Designing a minibinder against a PIN family toxin

The target is the PIN family toxin component of a toxin-antitoxin system from Bacteroidota.

Target sequence: MPHPGRLRLVVDTNIISYLLTSSFTSLVNGWRTGRFVVLFSEPQINELLDVLSRPRIRNRVPERIANTFITALRRNATRVETTSIVDVCRDKKDNFLLALAQDGLADLLITGDENLLVVERFGGTIILSPSEFTSAFN

Starting binder: MEEFEDEEERQTIKTIAVFLVIALFIDPDVIENVSYEEIIELFRQSAPPYKDGDKIAEVIREILEEIRRR

All structures and outcomes here come from comparing computed models, not from measurements.

The binder's Glu9 forms a salt bridge with target Arg56, its Ile26 rests on target Trp31, Arg32 and Asn76, and its Gln45 meets target Arg60. What is the expected outcome of Glu9→Gln/Ile26→Glu/Gln45→Trp? Probably much weaker binding. Trp45 reaches target Ile57, but the salt bridge disappears and Glu26 only grazes the target. Losing both charge pairing and hydrophobic packing may explain the drop.

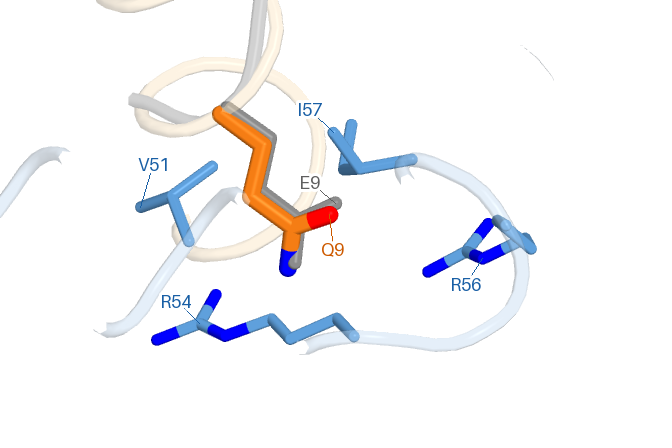
Glu9→Gln near target Arg56 and Ile57, with the old binder overlaid on the new pose (old side chain gray, new orange, target blue). These views use one predicted model apiece and draw its polar contacts as dashes; the discussion ignores those that don't recur across predictions.

Binder Val34 lies against target Thr68, and binder Ile60 skims target Leu20. Does Val34→His/Ile60→Phe at least match the starting design? No, it is predicted to fall far short. No reliable complex emerges, so contacts cannot explain why.

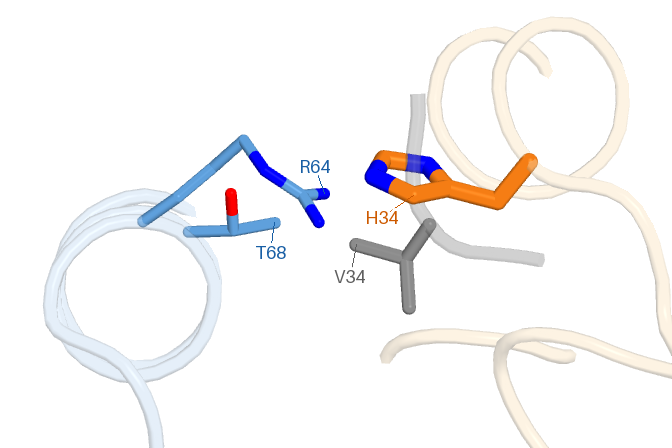
Val34→His, overlaid on the earlier pose, near target Arg64 and Thr68.

Binder Phe25 rests on target Val28 and Arg32, while binder Asn33 makes a backbone hydrogen bond to target Arg64. Does Phe25→Tyr/Asn33→Met leave binding intact? Yes, and predicted binding improves. Tyr25 keeps the ring's packing and adds hydrogen bonds to target Asn29 and Arg32. Met33 adds packing against target Thr68 and Thr71 and a backbone hydrogen bond to the former. Either change could be responsible, and this variant becomes the current lead.

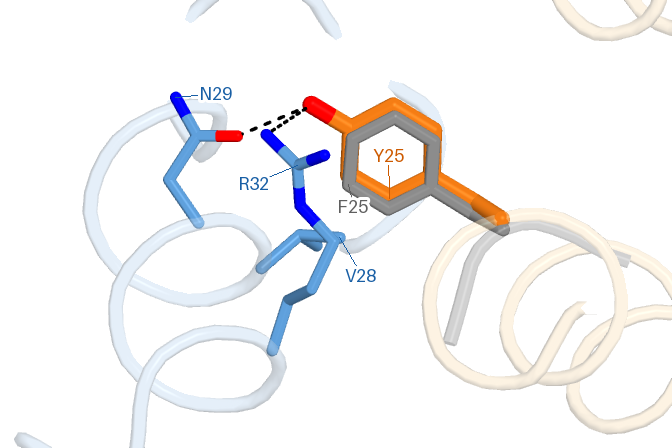
Phe25→Tyr beside target Val28, Asn29 and Arg32.

Binder Ile22 contacts target Leu19 and Trp31, binder Asp27 bonds with target Arg75 and Asn76, and binder Gln45 with target Arg60. What should we expect from Ile22→Gln/Asp27→Tyr/Gln45→Asn? Probably greatly diminished binding. The pose is uncertain, but making a hydrophobic contact polar and removing a charge partner are both plausible costs.

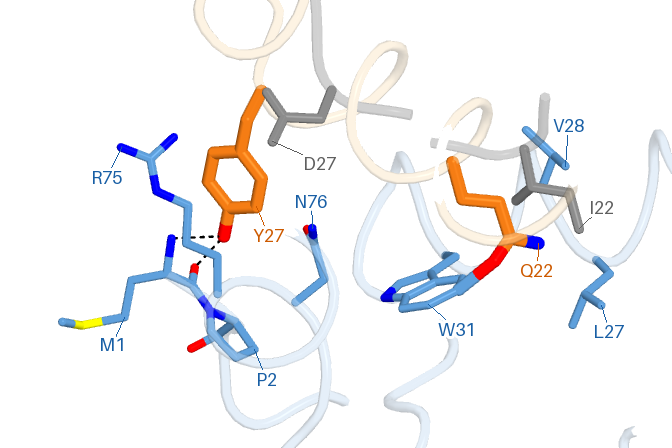
Ile22→Gln and Asp27→Tyr with target Trp31, Arg75 and Asn76.

Binder Thr12 touches target Leu48, Val51 and Leu52, binder Tyr25 bonds to target Asn29 and Arg32, and binder Leu42 covers target Val61 and Ile65. Is Thr12→Val/Tyr25→Leu/Leu42→Phe as good as the current lead? No, its predicted binding is far poorer. The binder cannot be placed reliably, so the cause is unclear, though leucine lacks tyrosine's hydrogen-bonding hydroxyl.

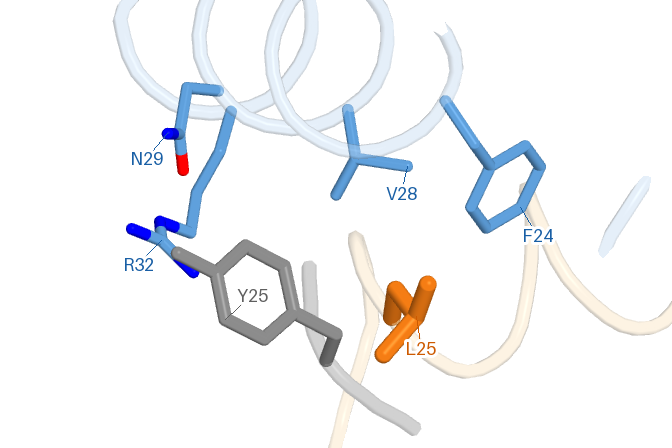
Tyr25→Leu near target Val28, Asn29 and Arg32.

On the binder's first helix, Lys14 brushes target Ser17, Val18 meets target Ile16, Ser17 and Leu20, and Tyr25 lies on target Val28 and Arg32. Does binding survive Lys14→Tyr/Val18→Arg/Tyr25→Pro? No, it is predicted to suffer badly, with no dependable pose. Proline may disrupt the helix, and arginine brings charge to a largely nonpolar patch.

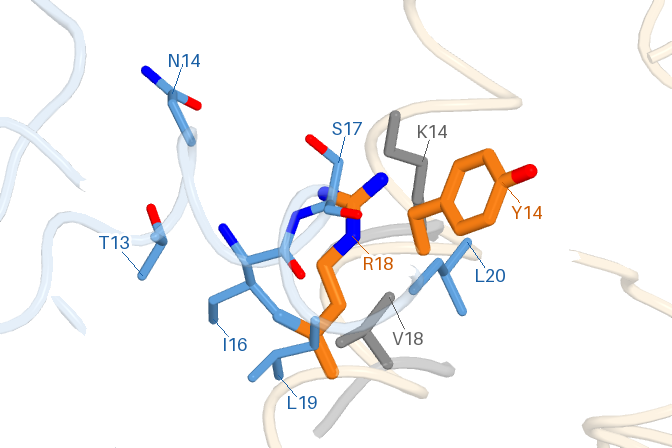
Val18→Arg and Lys14→Tyr with target Ile16, Ser17 and Leu20.

Binder Glu3 and Arg70 have no steady target partners, while binder Thr12 faces target Leu48, Val51 and Leu52. What is the expected effect of Glu3→Pro/Thr12→Val/Arg70→Asn? Probably improved binding. Val12 keeps the same neighbors, and trading a hydroxyl for a methyl plausibly suits them. Pro3 hardly touches the target but may reshape the binder's opening loop, where Met1 and Glu2 now reach target Arg60 and Phe4 meets target Ile57. Asn70 stays unengaged. No single change can be credited, and all three pass into the current lead.

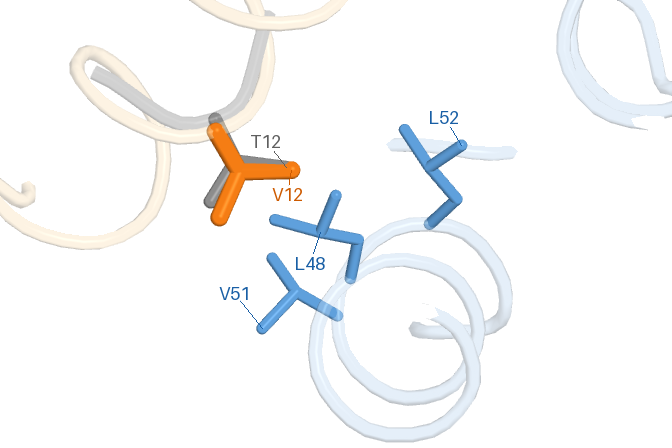
Thr12→Val among target Leu48, Val51 and Leu52.

Binder Thr15 touches target Thr13, binder Ile22 contacts target Leu19 and Trp31, and binder Asp52 has no steady partner. Does Thr15→Leu/Ile22→Ala/Asp52→Asn measure up to the current lead? No, predicted binding falls short. Leu15 gains target Ile16 and Leu48, but Ala22 exchanges its old partners for target Phe24. The new packing may not repay what the shorter side chain gives up.

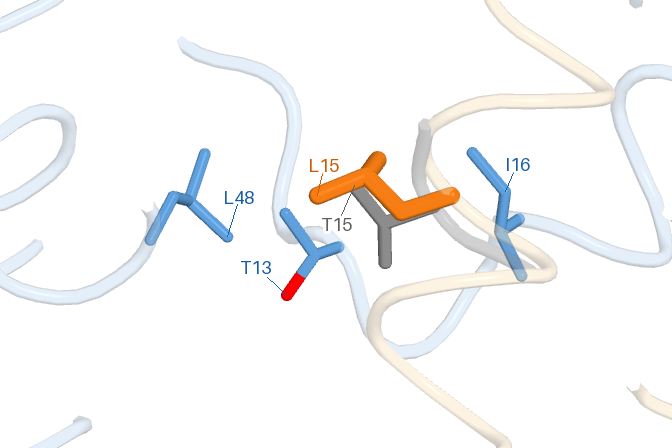
Thr15→Leu beside target Thr13, Ile16 and Leu48.

Binder Thr15 sits on target Thr13, and binder Ile16 on target Leu52 and Phe69. Does Thr15→Ser/Ile16→Ala preserve binding? No, modelled binding drops sharply. Ser15 makes only glancing contact, Ala16 loses target Leu52, and binder Tyr25 loses its bond to target Asn29. Smaller side chains probably leave the helix loosely seated.

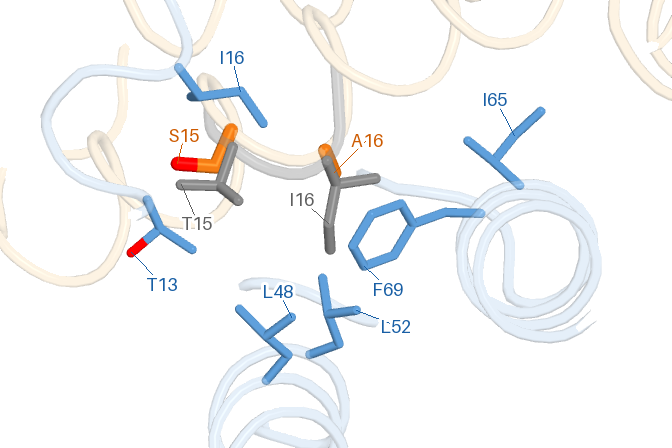
Ile16→Ala and Thr15→Ser with target Thr13, Leu52 and Phe69.

Binder Phe4 nestles among target Arg56, Ile57, Arg60 and Val61, binder Ile26 leans on target Trp31, and binder Leu42 on target Val61 and Ile65. What is predicted for Phe4→Met/Ile26→Phe/Leu42→Lys? Probably far weaker binding. There is no trustworthy pose to inspect, though lysine seems ill suited to leucine's hydrophobic partners.

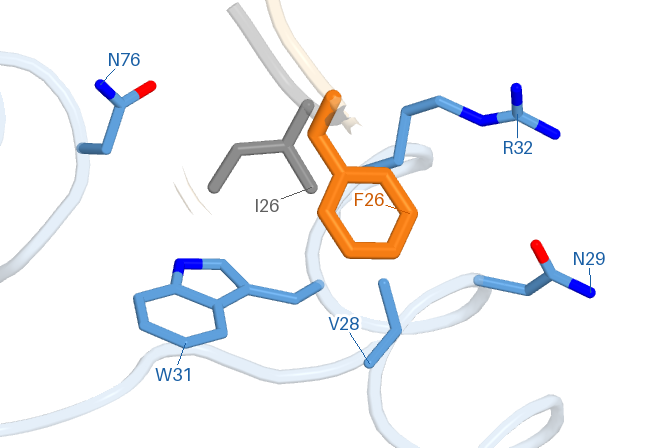
Ile26→Phe, overlaid on the earlier pose, near target Trp31, Arg32 and Asn76.

Binder Glu2 bonds through its backbone to target Arg60, binder Ile22 meets target Leu19 and Trp31, and binder Asp27 pairs with target Arg75 and Asn76. Can Glu2→Leu/Ile22→Val/Asp27→Met equal the current lead? No, it is expected to bind less well. Leu2 and Val22 keep their partners, whereas Met27 offers only packing in place of a salt bridge and hydrogen bond, a likely contributor.

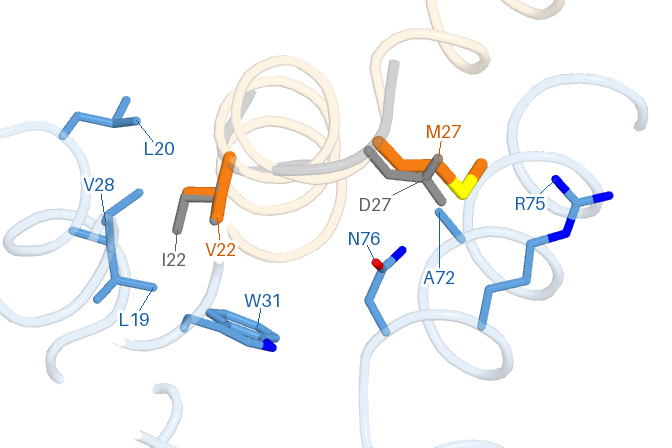
Ile22→Val and Asp27→Met near target Leu19, Trp31, Arg75 and Asn76.

Binder Phe4 covers the patch around target Ile57, binder Asp27 pairs with target Arg75, and binder Met33 spans target Thr68 and Thr71. Does Phe4→Asp/Asp27→Gln/Met33→Ser leave binding intact? No, it impairs predicted binding. Asp4 disengages, Gln27 keeps a hydrogen bond to target Asn76 but loses the salt bridge, and Ser33 no longer reaches target Thr71. These losses may add up.

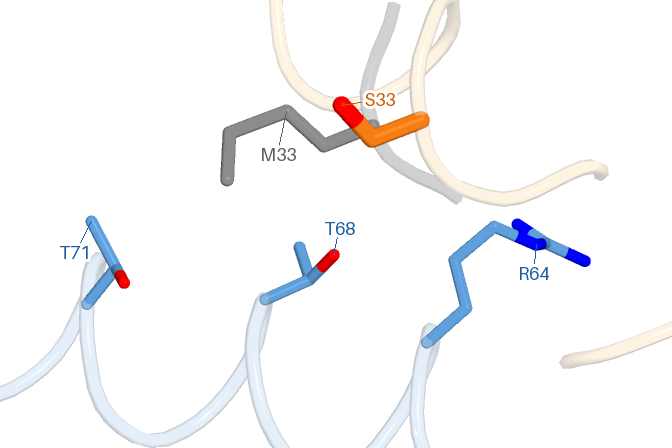
Met33→Ser beside target Arg64, Thr68 and Thr71.

Binder Ile13 only skims target Leu52, Ile57 and Val61, while binder Asp29 forms a salt bridge with target Arg75. What is the expected outcome of Ile13→Thr/Asp29→Asn? Probably about unchanged binding, and the current lead stays. Thr13 remains marginal and Asn29 still touches the arginine, suggesting that this salt bridge is dispensable.

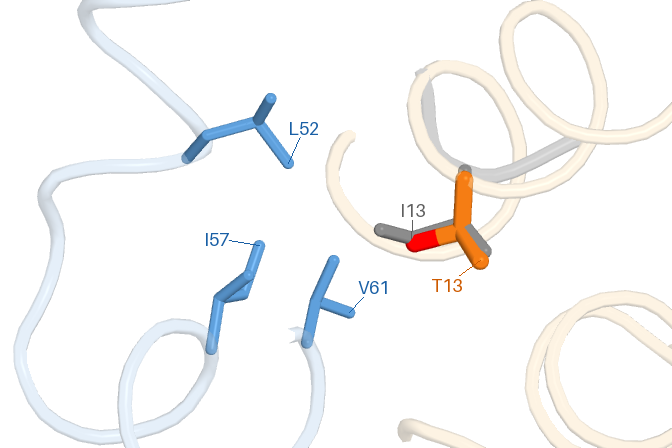
Ile13→Thr near target Leu52, Ile57 and Val61.

Binder Phe19 sits among target Trp31, Phe69, Ala72 and Leu73, while binder Glu2 and Asp27 engage target Arg60 and Arg75, respectively. Does Glu2→Ala/Phe19→Glu/Asp27→Tyr match the current lead? No, it is predicted to trail far behind. The pose is unresolved, but burying a charge in that hydrophobic pocket would probably be costly.

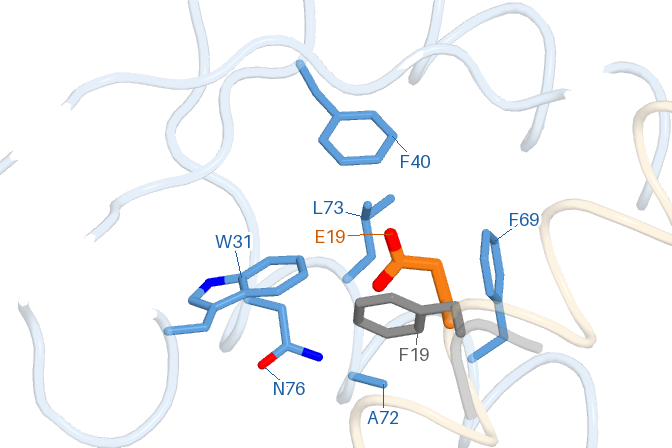
Phe19→Glu with target Trp31, Phe69, Ala72 and Leu73.

Binder Phe19 occupies that same pocket, binder Ile13 grazes target Val61, and binder Leu42 rests on target Val61 and Ile65. Does binding withstand Ile13→Met/Phe19→Leu/Leu42→Gly? No, computed binding is much worse, and no convincing complex forms. Leucine may underfill the pocket, while glycine removes a side chain and could loosen the binder's third helix.

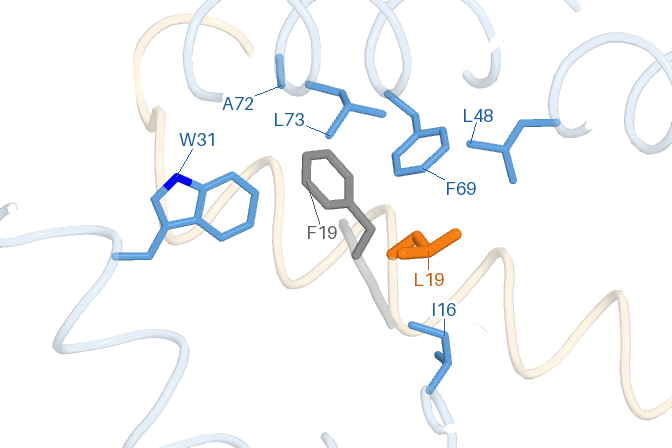
Phe19→Leu with target Trp31, Phe69 and Leu73.

Binder Ile16 contacts target Leu52 and Phe69, and binder Val34 contacts target Thr68. What should we expect from Ile16→Leu/Val34→Asn? Probably much diminished binding. Leu16 swaps target Leu52 for Ile65, Asn34 merely brushes target Arg64, and binder Glu9 loses a salt bridge to target Arg54. Side-chain shape may matter here alongside hydrophobicity.

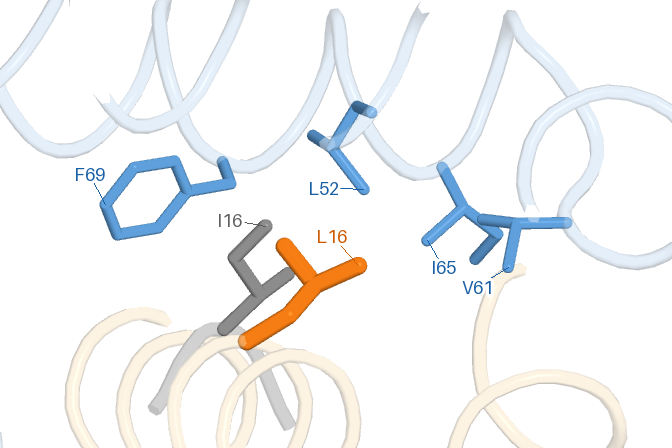
Ile16→Leu among target Leu52, Ile65 and Phe69.

Binder Glu38 forms a salt bridge with target Arg64, while binder Phe4 and Leu42 both touch target Val61. Is Phe4→Met/Glu38→Asn/Leu42→Ala at least as good as the current lead? No, it falls far short in the prediction. Placement is unreliable, as in every variant replacing Leu42, which suggests that this leucine matters, although it never changes alone.

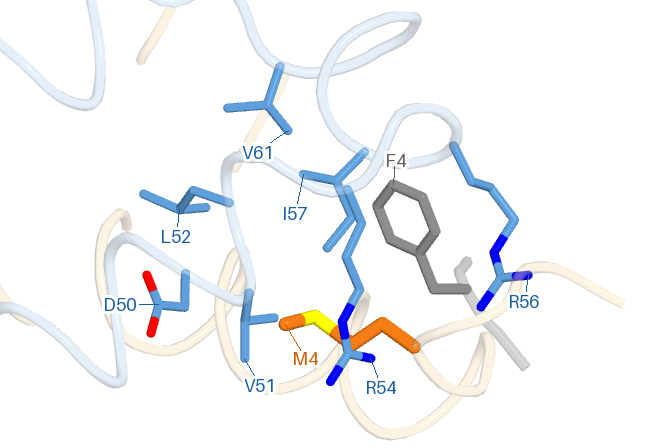
Phe4→Met, overlaid on the earlier pose, near target Arg56, Ile57 and Val61.

Binder Phe4 lies over target Ile57 and its neighbors, binder Ile16 meets target Leu52 and Phe69, and binder Asp29 pairs with target Arg75. Does Phe4→Pro/Ile16→Val/Asp29→Glu leave binding intact? Yes, predicted binding is essentially untouched, and the current lead stays. Val16, branched like isoleucine, keeps both partners. Glu29 touches the arginine without a salt bridge. Pro4 disengages, perhaps offset by a salt bridge from binder Asp6 to target Arg56.

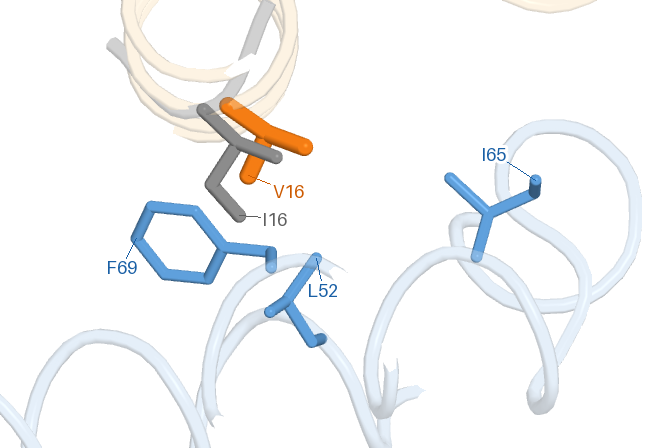
Ile16→Val beside target Leu52, Ile65 and Phe69.

The best design carries Glu3→Pro/Thr12→Val/Phe25→Tyr/Asn33→Met/Arg70→Asn. Its interface is modelled with confidence, and it is predicted to bind better than the start.

Final binder: MEPFEDEEERQVIKTIAVFLVIALYIDPDVIEMVSYEEIIELFRQSAPPYKDGDKIAEVIREILEEIRRN

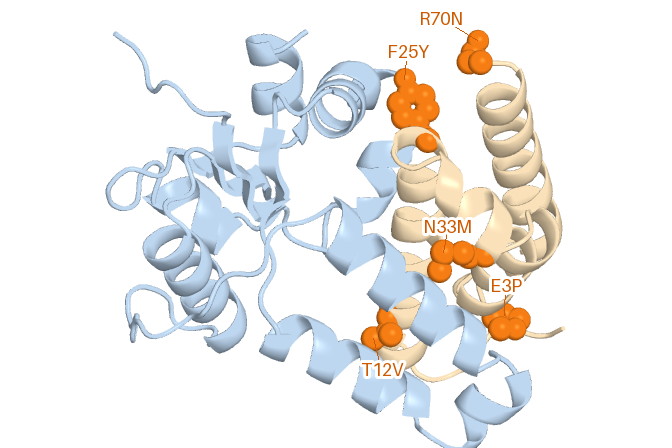
The final complex, with the target pale blue, the binder pale orange and the changed side chains as orange spheres.

The predictions favor a binder whose first helix presents a closely fitted hydrophobic face: valine at 12, isoleucine or valine at 16, phenylalanine at 19 against target Trp31 and Phe69, and nonpolar side chains at 18, 22 and 26. Binder Met33, Val34 and Leu42 extend that packing. Around it, they favor tyrosine at 25 for a hydrogen bond to target Asn29, and acidic residues at 9, 27 and 38 facing target arginines.

Binder positions 4, 13 and 29 appear more forgiving. The predictions argue against charging the hydrophobic face, trimming its side chains to alanine, putting proline in the first helix, or replacing binder Asp27 or Leu42. Because every variant combines changes, each of these preferences remains an inference.